Editing an antibody Fv against a DUF3791 protein

The target is a DUF3791 domain-containing protein from Bacillota: MGRKTAFLIYCMERYRYFKRLSGAETAKIFEKYDVYGYIMKYFESLHTMGDSCIVQDIDDYIRGMDGLGETVTD

The starting Fv, numbered sequentially along each chain, is: VH: EVQLLESGGGVVQPGGSLRLSCAASGFTFSELEMNWVRQAPGRGLEWVSAIRHITGRTYYADSVKGRFTISRDNSKNTLYLQMNSLRAEDTAVYYCAKVGYSDSGGYLYYYIDYWGQGTLVTVSS VL: DIVMTQSPLSLPVTPGEPASISCRSSQSLDSEVLDTYLDWYLQKPGQSPQLLIYLVSNRASGVPDRFSGSGSGTDFTLKISRVEAEDVGVYYCMQRWLIPYTFGQGTRLEIK

In silico complex, binder last:
């Protein structure tokens, strides 16, 4: 299993835990907003950060997709 | 112990420039979103700018966009606000503010949890 | 921009009596996936703002349980069940759902 794939699975599990979600709910959110692509794009920054930082950052990314208006999604 | 210490305020003429600094300690600076919020004398709070921790993206209130630049130096645990083309309307106490985390009960909460003492900027002719 | 409107702007209260502050947003702060990003701050005289309530209804560390927050959508309320002298100051609601983050105008709570 590659380093990036292992990290992606880790982020999904930490997000699931801290947001009190099921695995299925988490997977749906990550697919809907392409959180996988976001994590891969910022892997070098994210993988050195603490869990709270990562989870907040994912929330901020999702917020930008839904309403923030000025994200770096593209 | 968390500390946020603003400096660099002062009196300046319209059209002038100032650079504010905010020295941070007592937390992992590089992992937190940082904000500037200002308060004109006798007035309410106005959010000015934010800088994100992962992407480094910067955001500005419309009233300062194009004139102010937020930046951070994680190696020095310091937040900056470069203020150019200053106007009388920019007169205010400028607060540095940080986002903090709480995971009480296993759910992650985050919010602006600490504000510095502020530094006064006066723009007058 | 999301406009946050507080009422009342001035709130004189007799010690021991309840107080209620309304905050209304110009658009819904509700989300299908994320939390409702509405916080309350108190600025005591001569001090920096301090967090009271985060995410509508959660008390910050050290905040007495006489403070409570509620609401959803566009309508939010901060309640103080029994006002004490130390509660004097200006109360602000703030949204951080959309950039720019915005505050209400403030509600000045005074004893008497």
């Amino acid at each position: 299993m590659g380093r990036k794939t292992a990290f992606l699975i880790y982020c999904m599990e930490r997000y699931r835990y801290f947001k009190r979600l099921s695995g299925a709910e988490t997977a749906k959110i990550f697919e809907k907003y392409d959180v996988y692509g976001y994590i891969m794009k910022y892997f070098e920054s994210l993988h050195t950060m603490g869990d709270s930082c990562i989870v907040q950052d994912i929330d901020d990314y999702i917020r930008g997709m839904d309403g923030l208006g000025e994200t770096v999604t593209d | 112990e968390v500390q946020l210490l603003e400096s660099g305020g002062g009196v300046v003429q319209p059209g002038g420039s100032l650079r504010l600094s905010c020295a941070a300690s007592g937390f992992t600076f590089s992992e937190l979103e940082m904000n500037w919020v200002r308060q004109a004398p006798g007035r309410g709070l106005e959010w000015v700018s934010a800088i994100r921790h992962i992407t480094g993206r910067t955001y500005y209130a419309d009233s300062v966009k194009g004139r102010f630049t937020i930046s951070r130096d994680n190696s020095k645990n310091t937040l900056y606000l470069q203020m150019n083309s200053l106007r009388a309307e920019d007169t205010a106490v400028y607060y540095c503010a940080k986002v903090g985390y709480s995971d009480s009960g296993g759910y992650l909460y985050y919010y602006i949890d600490y504000w510095g003492q502020g530094t006064l900027v006066t723009v007058s002719s | 921009d999301i406009v946050m409107t507080q009422s009342p702007l001035s709130l004189p209260v007799t010690p021991g009596e309840p107080a209620s502050i309304s905050c209304r947003s110009s658009q819904s702060l509700d989300s299908e996936v994320l939390d409702t990003y509405l916080d309350w701050y108190l600025q005591k005289p001569g001090q920096s703002p301090q967090l009271l309530i985060y995410l509508v209804s959660n008390r910050a560390s050290g905040v007495p349980d006489r403070f409570s927050g509620s609401g959803s959508g566009t309508d939010f309320t901060l309640k103080i069940s029994r006002v004490e002298a130390e509660d004097v100051g200006v109360y602000y609601c703030m949204q951080r759902w959309l950039i720019p983050y915005t505050f209400g105008q403030g509600t000045r709570l005074e004893i008497k």

Every structure and every effect on binding described here is a model's prediction, with nothing measured in the laboratory.

What happens when the starting design, the first baseline, takes heavy-chain Ser30→Thr, Val99→Ile and Tyr110→Lys with light-chain Tyr101→Leu? The modelled interface deteriorates sharply. In the baseline, heavy-chain Tyr110 in CDR-H3 lies against target Gln56 and Asp59 and hydrogen-bonds to the latter, while light-chain Tyr101 hydrogen-bonds to target Arg63. The other edited residues make little contact. The lost tyrosines are therefore the likelier cause, though the mutant has no reliable pose to inspect.

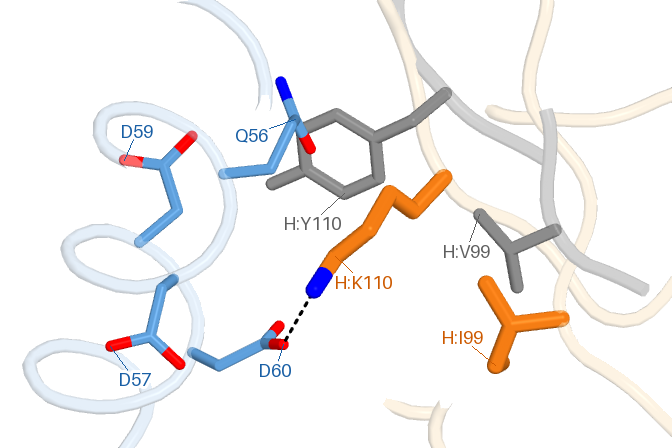
Heavy-chain Tyr110→Lys and Val99→Ile, with old side chains gray, new ones orange, and target Gln56, Asp57, Asp59 and Asp60 blue. Here and below, any dashes link polar atoms that lie close in one sampled model; the text follows the consensus of the predictions, so the two can differ.

How do heavy-chain Glu31→Asp, His53→Pro and Tyr107→Asn fare with light-chain Val33→Ile? They bring a large deterioration, leaving the binding arrangement uncertain. Originally, heavy-chain Glu31 and His53 meet target Cys53, heavy-chain Tyr107 covers target Lys19 and Arg20, and light-chain Val33 touches target Ile29 and Tyr33. Every edit alters a contacting residue, so none can be singled out.

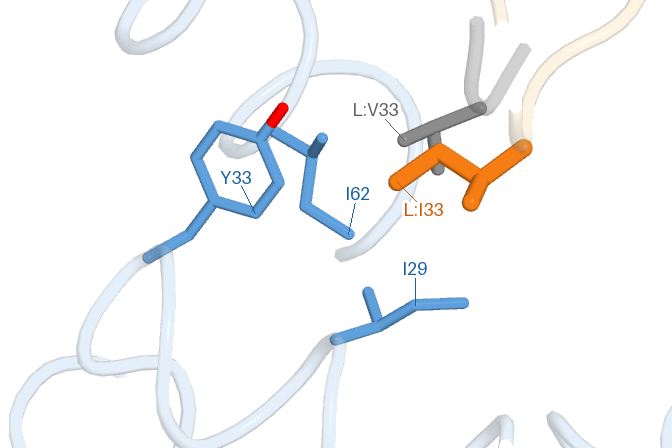
Light-chain Val33→Ile beside target Ile29, Tyr33 and Ile62.

What does heavy-chain Tyr110→Arg do alone? The modelled interface deteriorates severely, and the Fv cannot be placed reliably. Arginine could in principle pair with target Asp59, but it lacks the rigid phenol ring that rests on this helix while donating a hydrogen bond. Complementary charge appears to be no substitute for that shape.

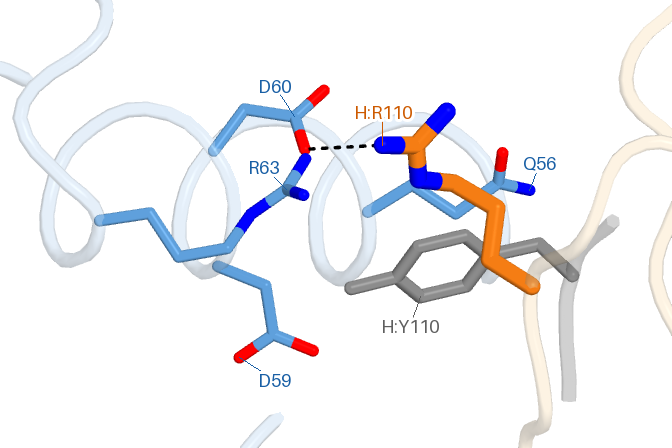
Heavy-chain Tyr110→Arg with target Gln56, Asp59, Asp60 and Arg63.

What follows from heavy-chain Leu108→Asp and Tyr110→Ala with light-chain Leu98→Gly? The deterioration is steep, with no dependable pose. Heavy-chain Leu108 normally nestles among target Phe18, Ser52 and Val55, a largely nonpolar patch where a carboxylate would probably be costly to bury. The other edits remove the ring over target Asp59 and the side chain touching target Leu68, so several losses may add up.

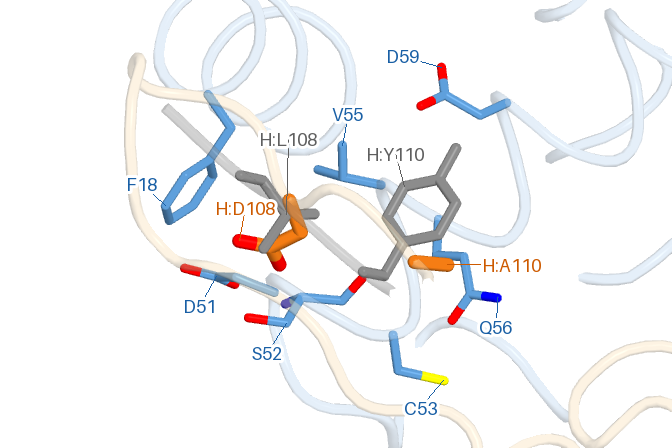
Heavy-chain Leu108→Asp and Tyr110→Ala, laid onto the baseline pose, near target Phe18, Ser52, Val55, Gln56 and Asp59.

What is the effect of heavy-chain Gly105→Thr in CDR-H3? The modelled interface improves, and this mutant becomes the baseline. Threonine keeps glycine's backbone hydrogen bond to target Arg20, so local contacts do not explain the gain, though a branched residue may steady the loop. Farther away, heavy-chain Arg52 trades its salt bridge to target Asp60 for contacts with target Tyr38 and Met65, and heavy-chain Thr55 also reaches that tyrosine.

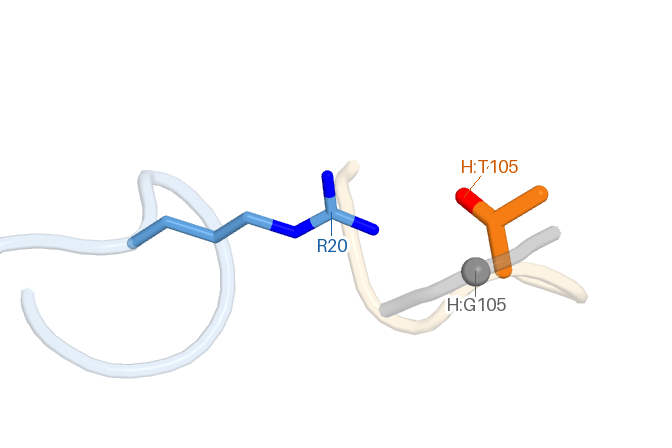
Heavy-chain Gly105→Thr next to target Arg20.

How does this baseline respond to heavy-chain Ile54→Leu and Gly56→Arg with light-chain Tyr37→Ser and Tyr101→Gly? Its modelled interface deteriorates greatly, and no trustworthy pose emerges. The light-chain tyrosines had engaged target Arg63, which serine and glycine are probably too short to reach. Heavy-chain Ile54 had fitted against target Leu46, Met49, Cys53 and Asp57, and altered branching or a bulky new neighbour could also disturb that fit.

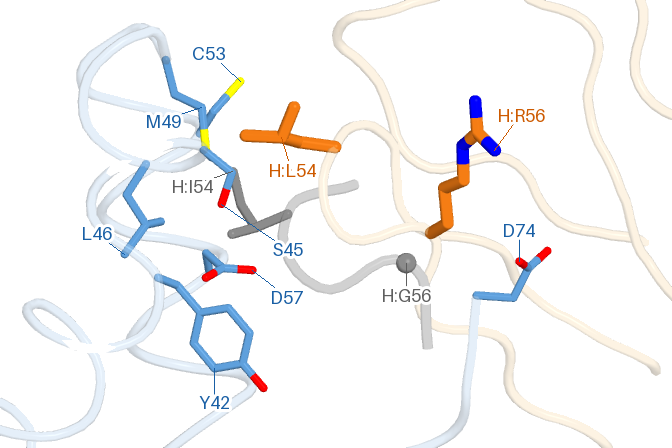
Heavy-chain Ile54→Leu and Gly56→Arg with target Tyr42, Leu46, Met49, Cys53 and Asp57.

What about heavy-chain Arg52→Tyr and Gly106→Gln with light-chain Tyr101→Ser? A large deterioration results, with the complex too uncertain to interpret. Tyrosine cannot reproduce the salt bridge from heavy-chain Arg52 to target Asp57, and the light-chain edit removes the phenol that bonds to target Arg63. Heavy-chain Gly106 only grazes the target, but its flexibility could matter too.

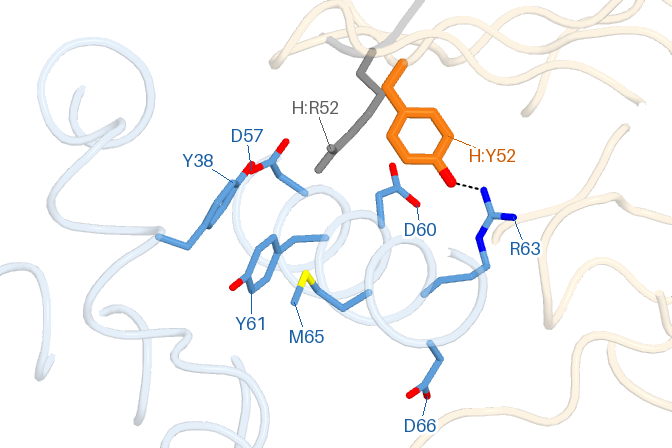
Heavy-chain Arg52→Tyr among target Tyr38, Asp57, Asp60 and Met65.

What comes of heavy-chain Tyr107→Ser by itself? The modelled interface deteriorates drastically and loses its well-defined pose. The tyrosine lies along target Lys19 and Arg20, whose long side chains offer an aromatic ring a broad surface. Serine retains a hydroxyl but little bulk, which suggests that the ring is what counts.

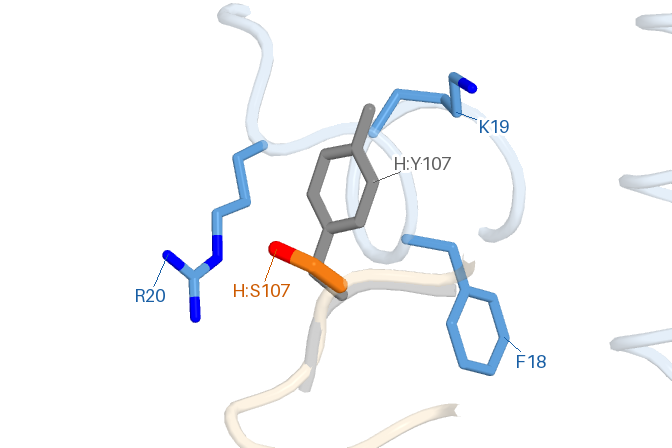
Heavy-chain Tyr107→Ser beside target Phe18, Lys19 and Arg20.

What if CDR-H2 takes heavy-chain Arg52→Asn, His53→Pro, Thr58→Val and Tyr59→Arg together? The modelled interface improves, and all four edits enter the baseline. Heavy-chain Asn52 hydrogen-bonds to target Asp57 in place of the salt bridge, and heavy-chain Pro53 preserves the contact with target Cys53. The valine only brushes target Thr71 and Thr73, while heavy-chain Arg59 exchanges the tyrosine's hold on target Met65 for a salt bridge to target Glu70. That pairing, or a loop stiffened by proline, might account for the gain.

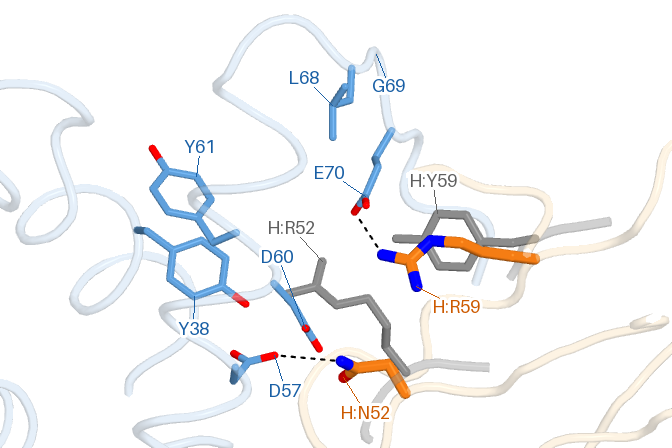
Heavy-chain Arg52→Asn and Tyr59→Arg with target Tyr38, Asp57, Asp60 and Glu70.

Where do heavy-chain Glu33→Arg, Pro53→Gly, Arg59→Tyr and Gly106→Ser lead? The modelled interface deteriorates. Heavy-chain Arg33 replaces a like-charge pairing with a salt bridge to target Asp60, but now sits near positive target Arg63. Glycine gives up target Cys53, and neighbouring heavy-chain Ile54 loses its packing against target Ser45 and Leu46. The tyrosine swaps the bridge to target Glu70 for packing around target Met65, and the serine remains peripheral. A looser CDR-H2 may outweigh the new contacts.

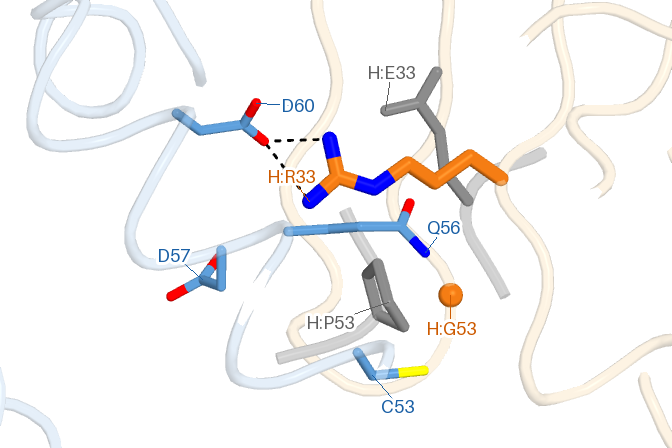
Heavy-chain Glu33→Arg and Pro53→Gly near target Cys53, Gln56, Asp57 and Asp60.

What results from heavy-chain Asn52→Arg, Ile54→Val and Arg59→Tyr? This combination improves the modelled interface and is carried forward. The restored arginine forms a salt bridge with target Asp60 and touches target Met65. The restored tyrosine forgoes the bridge to target Glu70, instead bonding to the backbone of target Met65 and lying against it, Leu68 and Gly69. Valine keeps target Ser45, Leu46 and Asp57 but releases Met49 and Cys53. Better enclosure of target Met65 is a plausible explanation, though no edit is isolated.

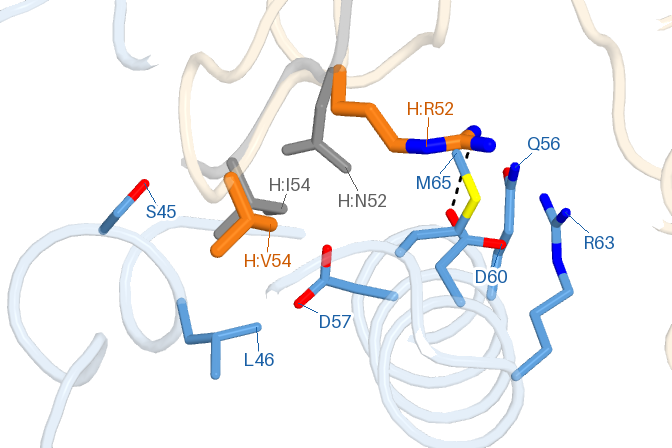
Heavy-chain Ile54→Val and Asn52→Arg with target Ser45, Leu46, Asp57, Asp60 and Met65.

How does a mutant with heavy-chain Arg52→Ala and Leu108→Met plus light-chain Leu34→Tyr compare? Its modelled interface deteriorates badly, with no credible docking. Alanine cannot form the bridge to target Asp60. The other edits reshape leucines seated against the target, the heavy-chain one at target Phe18 and Val55 and the light-chain one at target Asp59, Ile62 and Arg63. Any of these could be responsible.

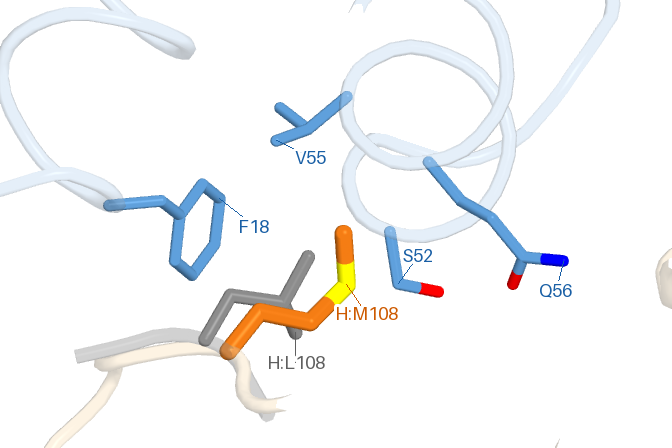
Heavy-chain Leu108→Met among target Phe18, Ser52, Val55 and Gln56.

What do heavy-chain Val99→Arg and Tyr110→Met do alongside light-chain Leu34→Phe and Asp35→Thr? The modelled interface deteriorates heavily, and its geometry becomes unreliable. Methionine lacks the hydroxyl that bonds to target Asp59, and threonine lacks the charge that pairs with target Lys19. The larger arginine and phenylalanine may add crowding, although their shares cannot be separated.

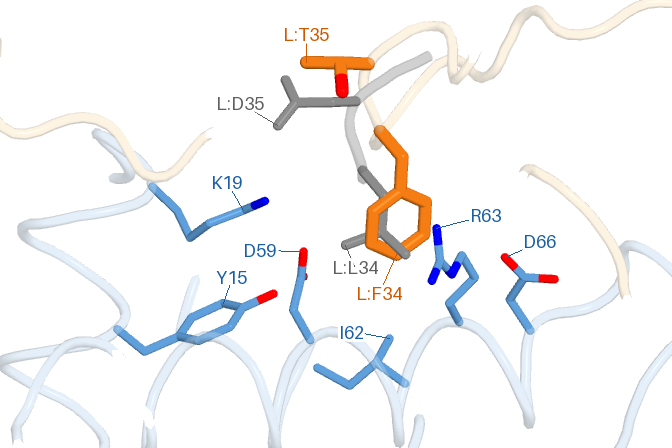
Light-chain Leu34→Phe and Asp35→Thr near target Lys19, Asp59, Ile62 and Arg63.

What does light-chain Leu34→Trp in CDR-L1 do on its own? The modelled interface deteriorates. Tryptophan still meets target Ile62 and Arg63, reaches target Tyr33 and hydrogen-bonds to target Asp59. However, light-chain Val33 loses target Tyr33, and light-chain Glu32 loses its salt bridge to target Lys32. The large ring seems to gain contacts at its neighbours' expense.

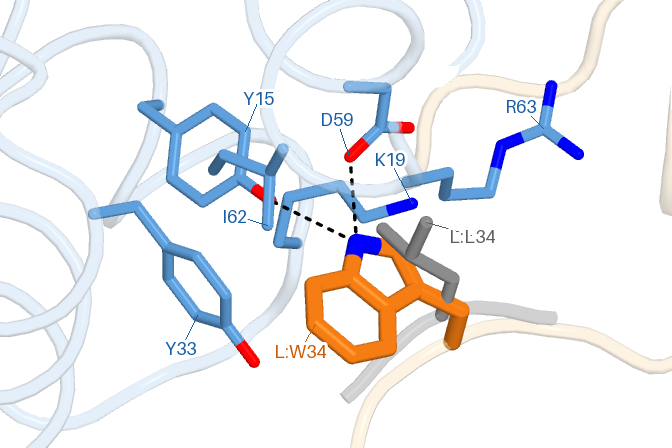
Light-chain Leu34→Trp with target Tyr33, Asp59, Ile62 and Arg63.

How do heavy-chain Gly56→Glu, Val58→Tyr and Asp103→Met affect the design? The modelled interface holds about level, and the baseline stays. Glutamate finds no lasting partner, and methionine touches target Phe18 as aspartate did. Tyrosine loses valine's backbone bond to target Glu70 and its packing there and at target Val72. Those contacts may be dispensable, or their loss may be offset in some unseen way.

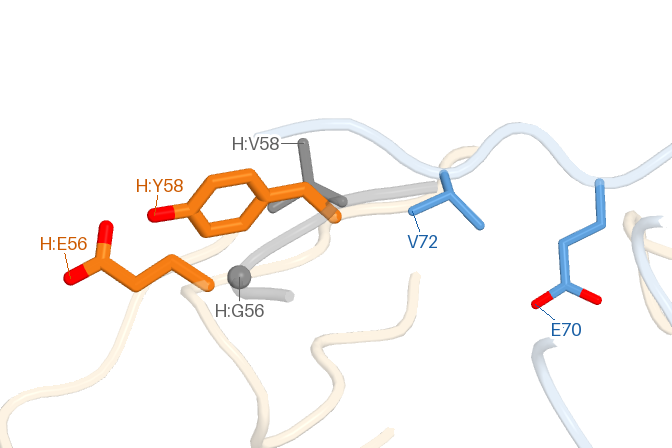
Heavy-chain Val58→Tyr and Gly56→Glu with target Glu70 and Val72.

What happens with heavy-chain Val58→Thr, Tyr101→Ser and Tyr107→Ser? The modelled interface deteriorates sharply. Heavy-chain Tyr101 had covered target Ser52, Cys53 and Gln56, whereas serine scarcely reaches target Ser52. Heavy-chain Ser107 hydrogen-bonds to target Arg20 but loses the ring's packing, and the threonine lets go of target Glu70 and Val72. Since heavy-chain Tyr107→Ser was very damaging alone, the other edits cannot be assigned a cost.

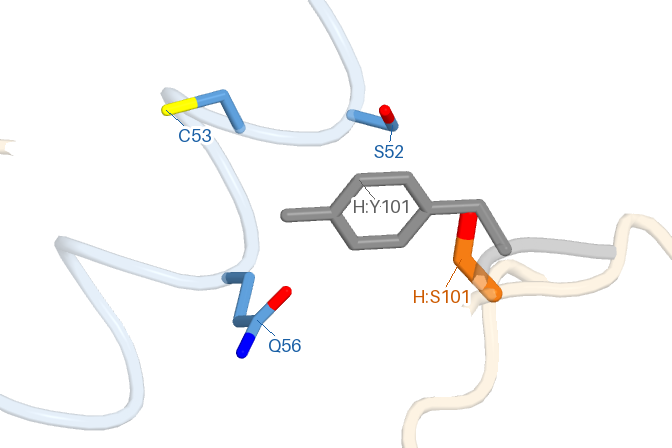
Heavy-chain Tyr101→Ser beside target Ser52, Cys53 and Gln56.

The best design overall carries heavy-chain His53→Pro, Ile54→Val, Thr58→Val and Gly105→Thr, and its confidently modelled interface is greatly improved over the start: VH: EVQLLESGGGVVQPGGSLRLSCAASGFTFSELEMNWVRQAPGRGLEWVSAIRPVTGRVYYADSVKGRFTISRDNSKNTLYLQMNSLRAEDTAVYYCAKVGYSDSTGYLYYYIDYWGQGTLVTVSS VL: DIVMTQSPLSLPVTPGEPASISCRSSQSLDSEVLDTYLDWYLQKPGQSPQLLIYLVSNRASGVPDRFSGSGSGTDFTLKISRVEAEDVGVYYCMQRWLIPYTFGQGTRLEIK

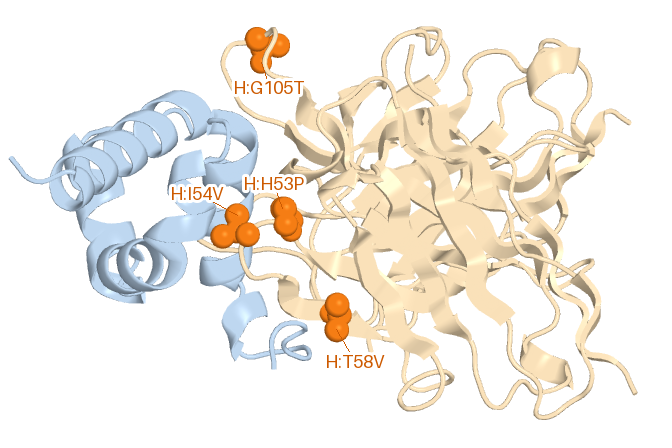
The whole final complex, with the target pale blue, the binder pale orange and side chains that differ from the start as orange spheres.

The predictions favor a CDR-H3 that keeps its aromatic and nonpolar side chains. Single edits make the clearest case for heavy-chain Tyr107 against target Lys19 and Arg20, and heavy-chain Tyr110 against target Gln56 and Asp59. Combined edits give weaker support to heavy-chain Tyr101 and Leu108 around target Ser52, light-chain Asp35 opposite target Lys19, and light-chain Tyr101 at target Arg63. Threonine is preferred to glycine at heavy-chain position 105, and leucine to tryptophan at light-chain position 34.

In CDR-H2, the favored heavy-chain combination is Arg52 near the target's acidic helix face, compact Pro53 and Val54 against target Cys53 and Leu46, and Tyr59 over target Met65, though this loop accepts some alternatives. The predictions argue against shrinking the contacting CDR-H3 tyrosines, trading a fitted ring there for a charge, or adding bulk that displaces neighbouring contacts.